# Side-chain changes in a minibinder for a plant ACT-like domain

A phenylalanine on a β-strand, flanked along the chain by an arginine and a threonine, marks the site considered here. The target is a plant bHLH transcription factor ACT-like domain-containing protein from the Lamiales, and the binder is a 79-residue minibinder. All structures and outcomes below are model predictions, and none has been tested by experiment.

Target sequence: MACKIMHRRVALRRKLQILRTLTKSKSVKKSSIIMDAYHYIYNLKLQVEAIKKEYQYLTNHIQEVKVEKVAGTAGYLGVRIACKKGEEMMTSVMEVFEEMNLDVVEARFTCNHLFAMEAILKPRHHHHHHHRIDAPFLNQTILNVIRTQTTSPRF

Starting binder: MDDDFDLTLKFPDEDDNTLRLSLNYNGEPFSVILEFDDEDPSLRSRVFRRVFEAVRGGGVRELKAPDDTTIRVRRVDAR

The phenylalanine is the target's Phe109. The binder's first strand pairs with the target strand through backbone hydrogen bonds at Val105, Ala107, Phe109 and Cys111, while its first helix lies against the target helix bearing Met90, Met94 and Glu98. Throughout, residues numbered 85 or higher belong to the target, and lower numbers to the binder. Each step alters the template, meaning the best design so far, and is judged against it.

## D6Y/F48M

Against the target, D6Y/F48M makes for a worse predicted binder. In the template, Asp6 forms a salt bridge with Arg108 and rests on Thr110, while Phe48 in the helix covers Met90 and Met94. Tyrosine removes the charge and methionine the ring. The variant cannot be placed reliably, and either change could be responsible.

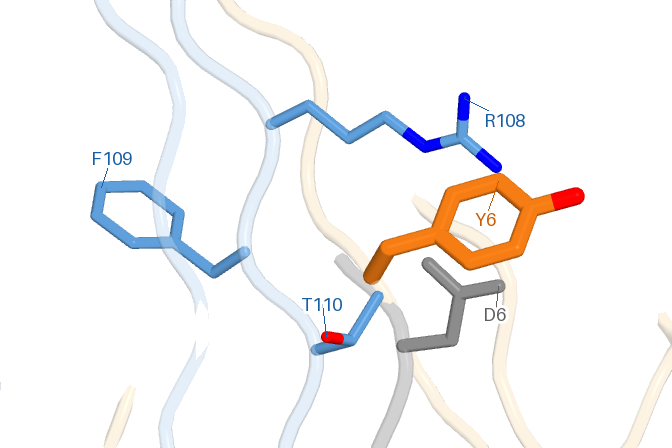
D6Y beside Arg108, Phe109 and Thr110, with the old side chain gray, the new one orange and target residues blue. Dashes in these pictures mark polar contacts in a single prediction; only those that persist from model to model count as bonds in the text.

## L7P/F52W

The predicted effect of L7P/F52W is that binding gets weaker. Leu7 lies against Met90 and Phe109 and hydrogen-bonds to the latter's backbone; Phe52 also touches Met90. Proline lacks the amide hydrogen used in strand pairing, and tryptophan needs more room. Both are plausible causes, and no dependable pose emerges.

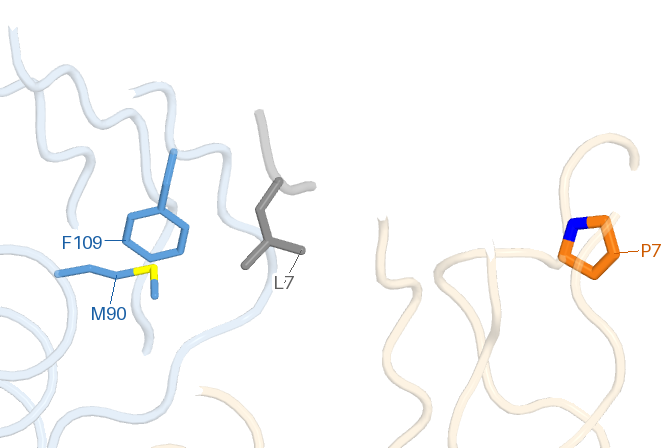
L7P near Met90 and Phe109, with the variant laid onto the template's pose.

## S42Y

For S42Y, the prediction is that binding stays about flat. Serine and tyrosine both touch Arg124 from the binder's helix, and elsewhere Asp13 loses its salt bridge with Lys122. The ring finds no new partner, and the template is retained.

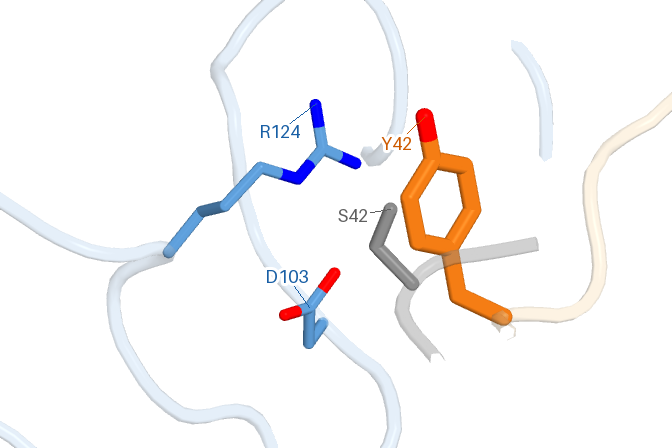
S42Y near Asp103 and Arg124, with the old binder laid onto the new pose.

## L7E

The L7E variant is expected to lose affinity for the target. Its placement is uncertain, but a carboxylate now replaces the leucine that sat against Met90 and Phe109. Neither nonpolar neighbour could compensate for stripping water from that charge.

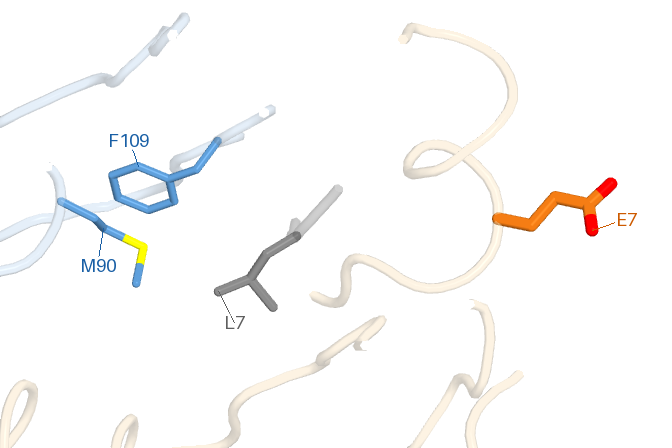
L7E near Met90 and Phe109, with the variant overlaid on the template's pose.

## L7Y

L7Y makes for a worse binder in the model, with no settled position on the target. An aromatic ring might seem a natural partner for Met90 and Phe109, but tyrosine is longer, stiffer and more polar than leucine, and probably fits the space poorly.

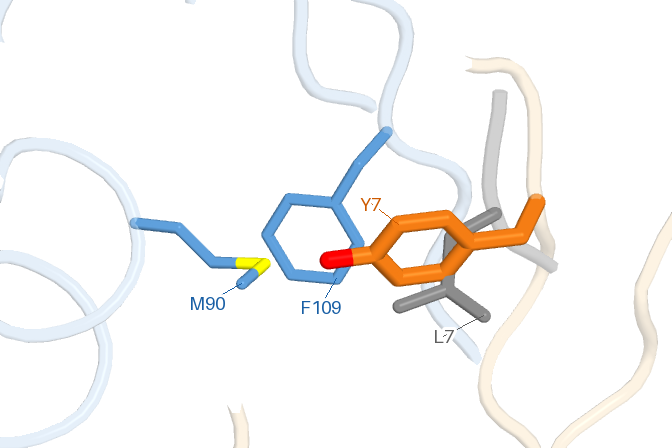
L7Y beside the target's Met90 and Phe109.

## D4E/F11D

The predicted effect of D4E/F11D is weaker binding. Asp4, in a loop, pairs with Lys85 and touches Asn112; Phe11, at the strand's far end, contacts Val104 and the backbone of Val105. Glutamate keeps the first charge, whereas aspartate puts a new one beside valines. The latter looks more disruptive, but the variant's pose is unresolved and the changes are not separated.

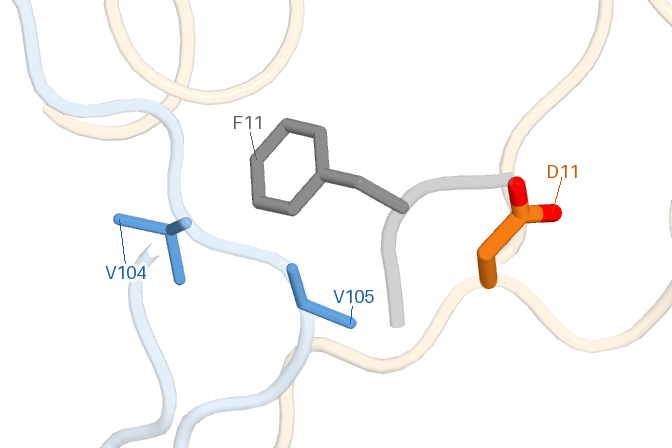
F11D beside the target's Val104 and Val105.

## L7A/F48M

With L7A/F48M, computed binding is down. Leu7 and Phe48 both contact Met90, so shortening one and making the other flexible may leave that methionine poorly covered. Without a trustworthy pose or either change alone, the loss belongs to the pair.

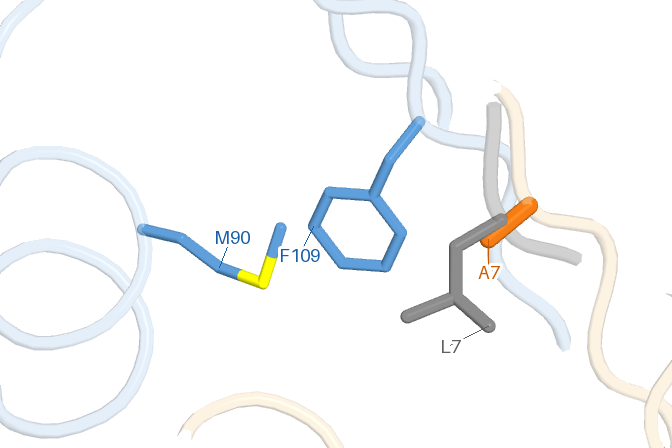
L7A beside the target's Met90 and Phe109.

## D6E

The D6E variant is predicted to lose affinity, and it docks without confidence. Glutamate preserves the charge that Asp6 offers Arg108 and adds only a methylene group. Charge alone therefore seems insufficient: aspartate's shorter reach may suit the spacing of Arg108 and Thr110.

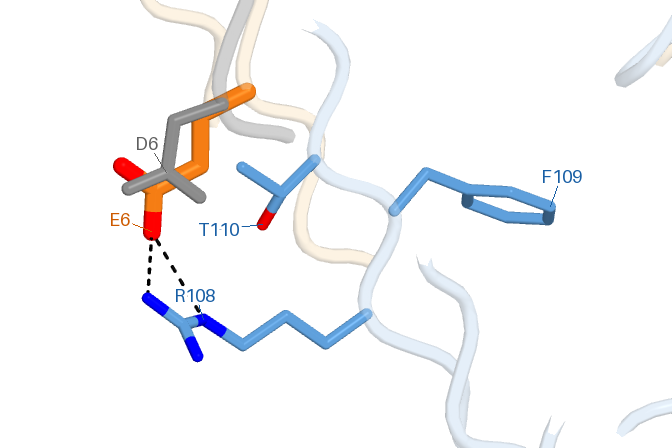
D6E beside the target's Arg108, Phe109 and Thr110.

## D16L/R49I

Against the target, D16L/R49I makes for a better predicted binder. Asp16, in a loop, has no lasting target contact, whereas Leu16 rests against Asp103. In the helix, Arg49 forms a salt bridge with Glu88 and touches Thr91, whereas Ile49 packs against Met94. Elsewhere, Leu9 gains contact with Val104, and Lys122 trades its salt bridge with Asp13 for a hydrogen bond to the backbone of Glu14.

Added nonpolar contact plausibly outweighs the lost ion pairs, and removing a negative charge near Asp103 may help. Neither change can be credited alone, and both enter the template.

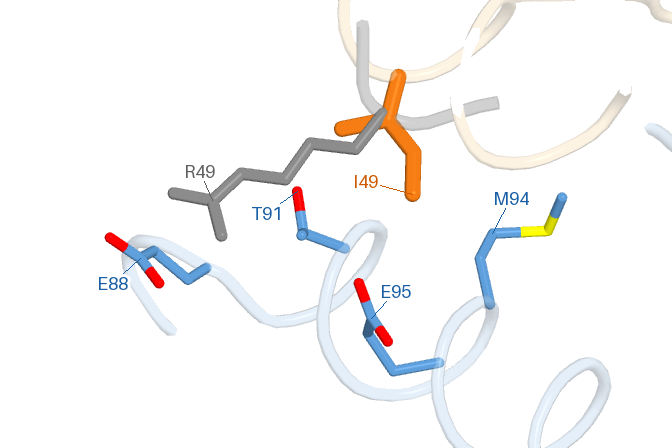
R49I among the target's Glu88, Thr91, Met94 and Glu95.

## S45L

The expected effect of S45L is that binding gets neither stronger nor weaker. In the current template, Ser45 hydrogen-bonds to Glu98 from the binder's helix. Leucine gives up that bond and lies against Met94, Glu95 and Glu98. The exchange appears roughly even, perhaps because this surface is only partly nonpolar, and serine stays.

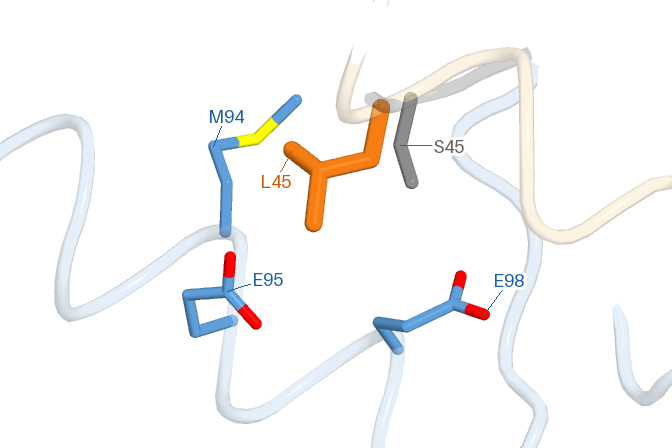
S45L beside the target's Met94, Glu95 and Glu98.

## D6I

For D6I, predicted binding is sharply down, and no reliable complex forms in the model. Isoleucine generally suits β-strands, but it cannot replace the salt bridge to Arg108. Together with D6E, this suggests that the position needs both negative charge and short reach.

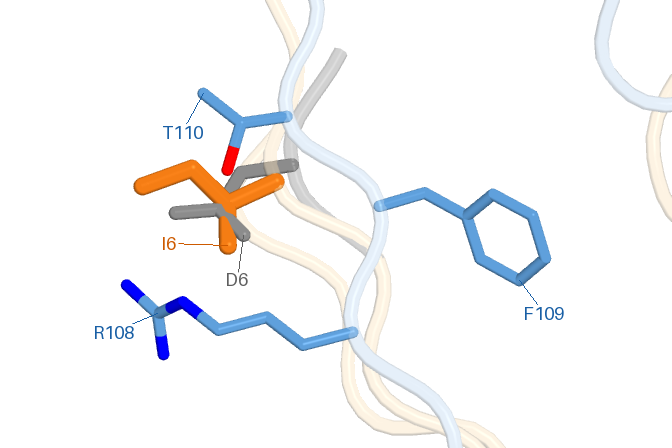
D6I beside the target's Arg108, Phe109 and Thr110.

## L7M

The L7M variant is expected to lose affinity. Methionine keeps leucine's contacts with Met90 and Phe109, including the backbone hydrogen bond. Farther along, however, Leu9 loses Val104, Phe11 loses its packing against Val105, and Glu14 loses its bond to Lys122. An unbranched side chain may seat the strand slightly differently, loosening its far end.

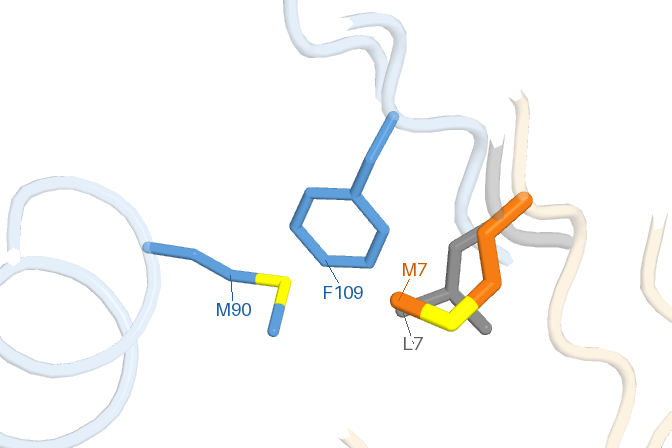
L7M beside the target's Met90 and Phe109.

## L9K/S42A

L9K/S42A makes for a far worse binder in the model, with no credible placement. Leu9 sits mid-strand, touching Val104 and pairing with the backbone of Ala107, whereas Ser42 only grazes Glu98 and Arg124. Since position 42 earlier tolerated tyrosine, a charged lysine in leucine's nonpolar setting is the likelier cause, though it is not isolated.

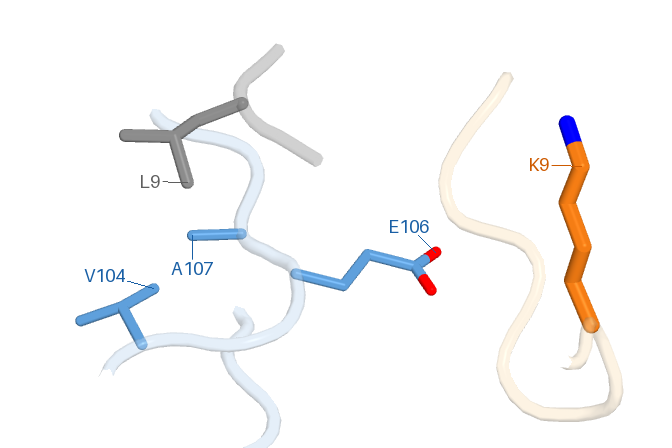
L9K near Val104, Glu106 and Ala107, with the variant laid onto the template's pose.

## L9P/P41K

The modelled effect of L9P/P41K is that binding gets much weaker. Proline at position 9 would be expected to disturb the backbone pairing with Ala107. Pro41, in the helix, only brushes Asp103 and Arg124, so lysine there could meet either attraction or repulsion. The pose is too uncertain to distinguish these effects.

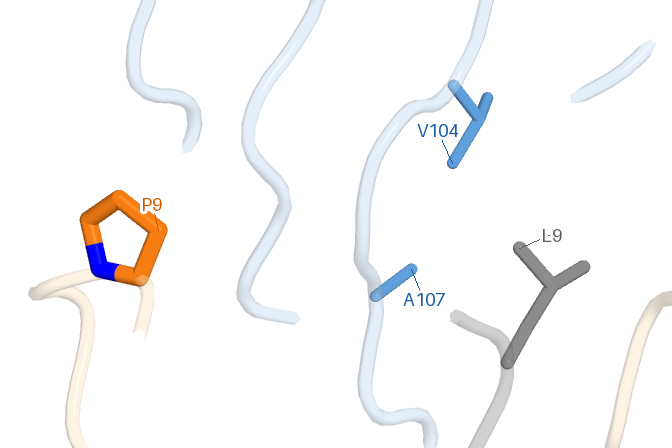
L9P near Val104 and Ala107, with the variant overlaid on the template's pose.

## D6K/L9F

With D6K/L9F, computed binding is far down, and the complex is poorly defined. Lysine puts a positive charge where Asp6 pairs with Arg108, while phenylalanine adds bulk where Leu9 meets Val104. The charge reversal could suffice, so this step says little about phenylalanine alone.

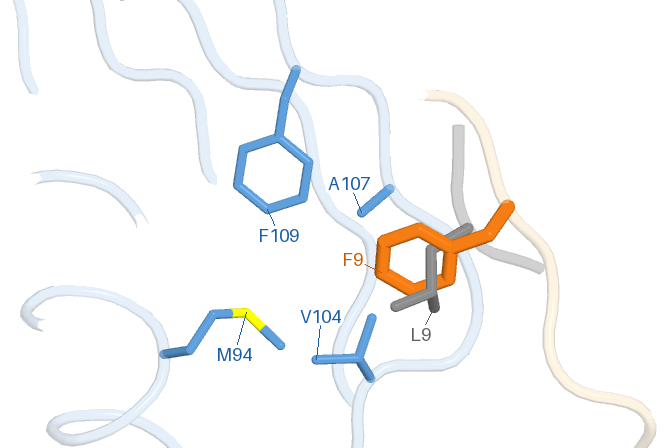
L9F among the target's Met94, Val104, Ala107 and Phe109.

## F11L

The F11L variant is predicted to lose much of its affinity. Phe11 lies against Val104 and Val105 and hydrogen-bonds to the latter's backbone; with leucine, the binder finds no convincing pose. Because leucine is also nonpolar, the ring's size and flat shape probably matter in holding this end of the strand.

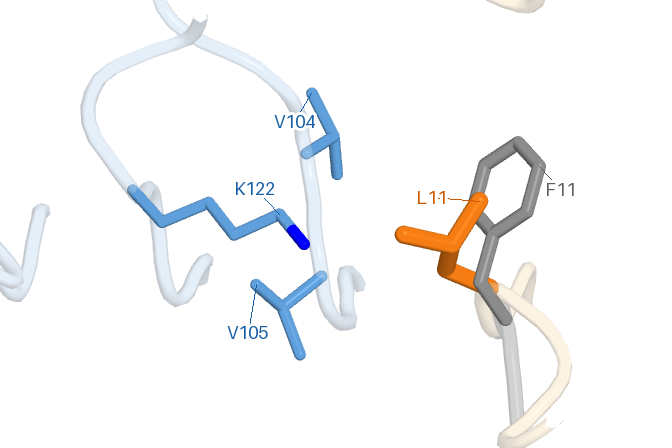
F11L beside the target's Val104, Val105 and Lys122.

## S45E/F52L

Against the target, S45E/F52L makes for a worse predicted binder. Glu45 touches Met94 and Glu98, but replaces serine's hydrogen bond with a like charge close to Glu98. Leu52 still reaches Met90, as the larger phenylalanine does. Repulsion is the more evident explanation, although loss of the ring may contribute.

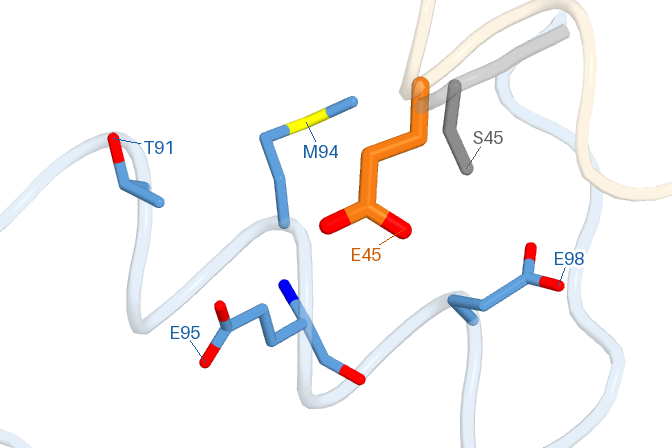
S45E among the target's Thr91, Met94, Glu95 and Glu98.

## L7H

The predicted effect of L7H is much weaker binding, without a secure pose. Histidine brings a rigid, polar ring to leucine's place against Met90 and Phe109, where its nitrogens would probably lack hydrogen-bond partners. This agrees with the other substitutions here, which point to a need for both nonpolar character and leucine's shape.

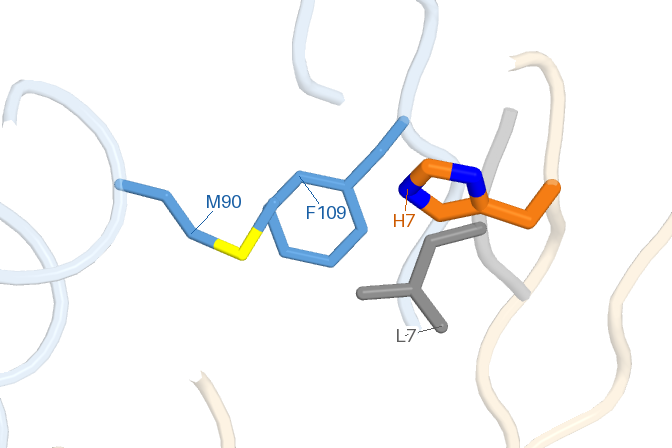
L7H beside the target's Met90 and Phe109.

## F48V

For F48V, predicted binding is far up. Phe48 spans Met90 and Met94, whereas valine touches only Met94, and Leu9 also loses its contact with Val104. The contacts do not explain the gain. A compact side chain may let the two helices settle together more easily, but this is conjecture; methionine here appears only alongside other changes and offers no clean comparison. F48V joins the template.

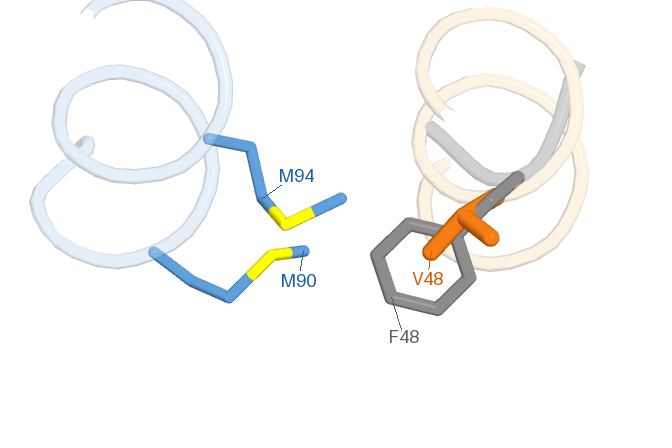
F48V beside the target's Met90 and Met94.

## The resulting design

The best design carries D16L/F48V/R49I. It is predicted to bind far better than the starting binder, and its interface is modelled with confidence.

Final binder: MDDDFDLTLKFPDEDLNTLRLSLNYNGEPFSVILEFDDEDPSLRSRVVIRVFEAVRGGGVRELKAPDDTTIRVRRVDAR

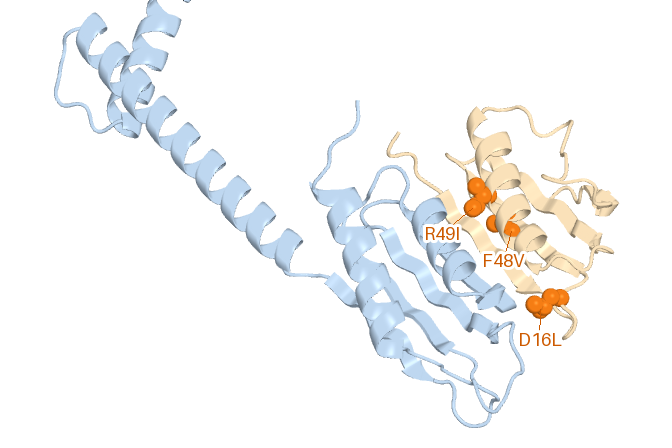
The whole final complex, with the target pale blue, the binder pale orange and side chains that differ from the start as orange spheres.

## What the target asks of a binder

The predictions favor a strand paired with the target from Val105 to Cys111, with closely fitted side chains: short, acidic Asp6 facing Arg108, branched Leu7 against Met90 and Phe109, and aromatic Phe11 at Val105. Leucine remains the choice at position 9, although its alternatives appear only in pairs. Phe5 covers Met90, Phe109 and Cys111, and Asp4 pairs with Lys85, but neither is varied alone.

On the helix, they favor aliphatic side chains around Met94: compact Val48, and Ile49, which also touches Thr91 in the final design and whose benefit is seen only together with Leu16 near Asp103. Phe52 covers Met90, and Arg56 forms a salt bridge with Glu88. Position 45 accepts serine or leucine, and position 42 accepted tyrosine in the starting design.

They argue against replacing Asp6, Leu7 or Phe11, even conservatively. With less certainty, they also disfavor proline within the paired strand, charge at positions 9 and 11, and an acidic side chain facing Glu98.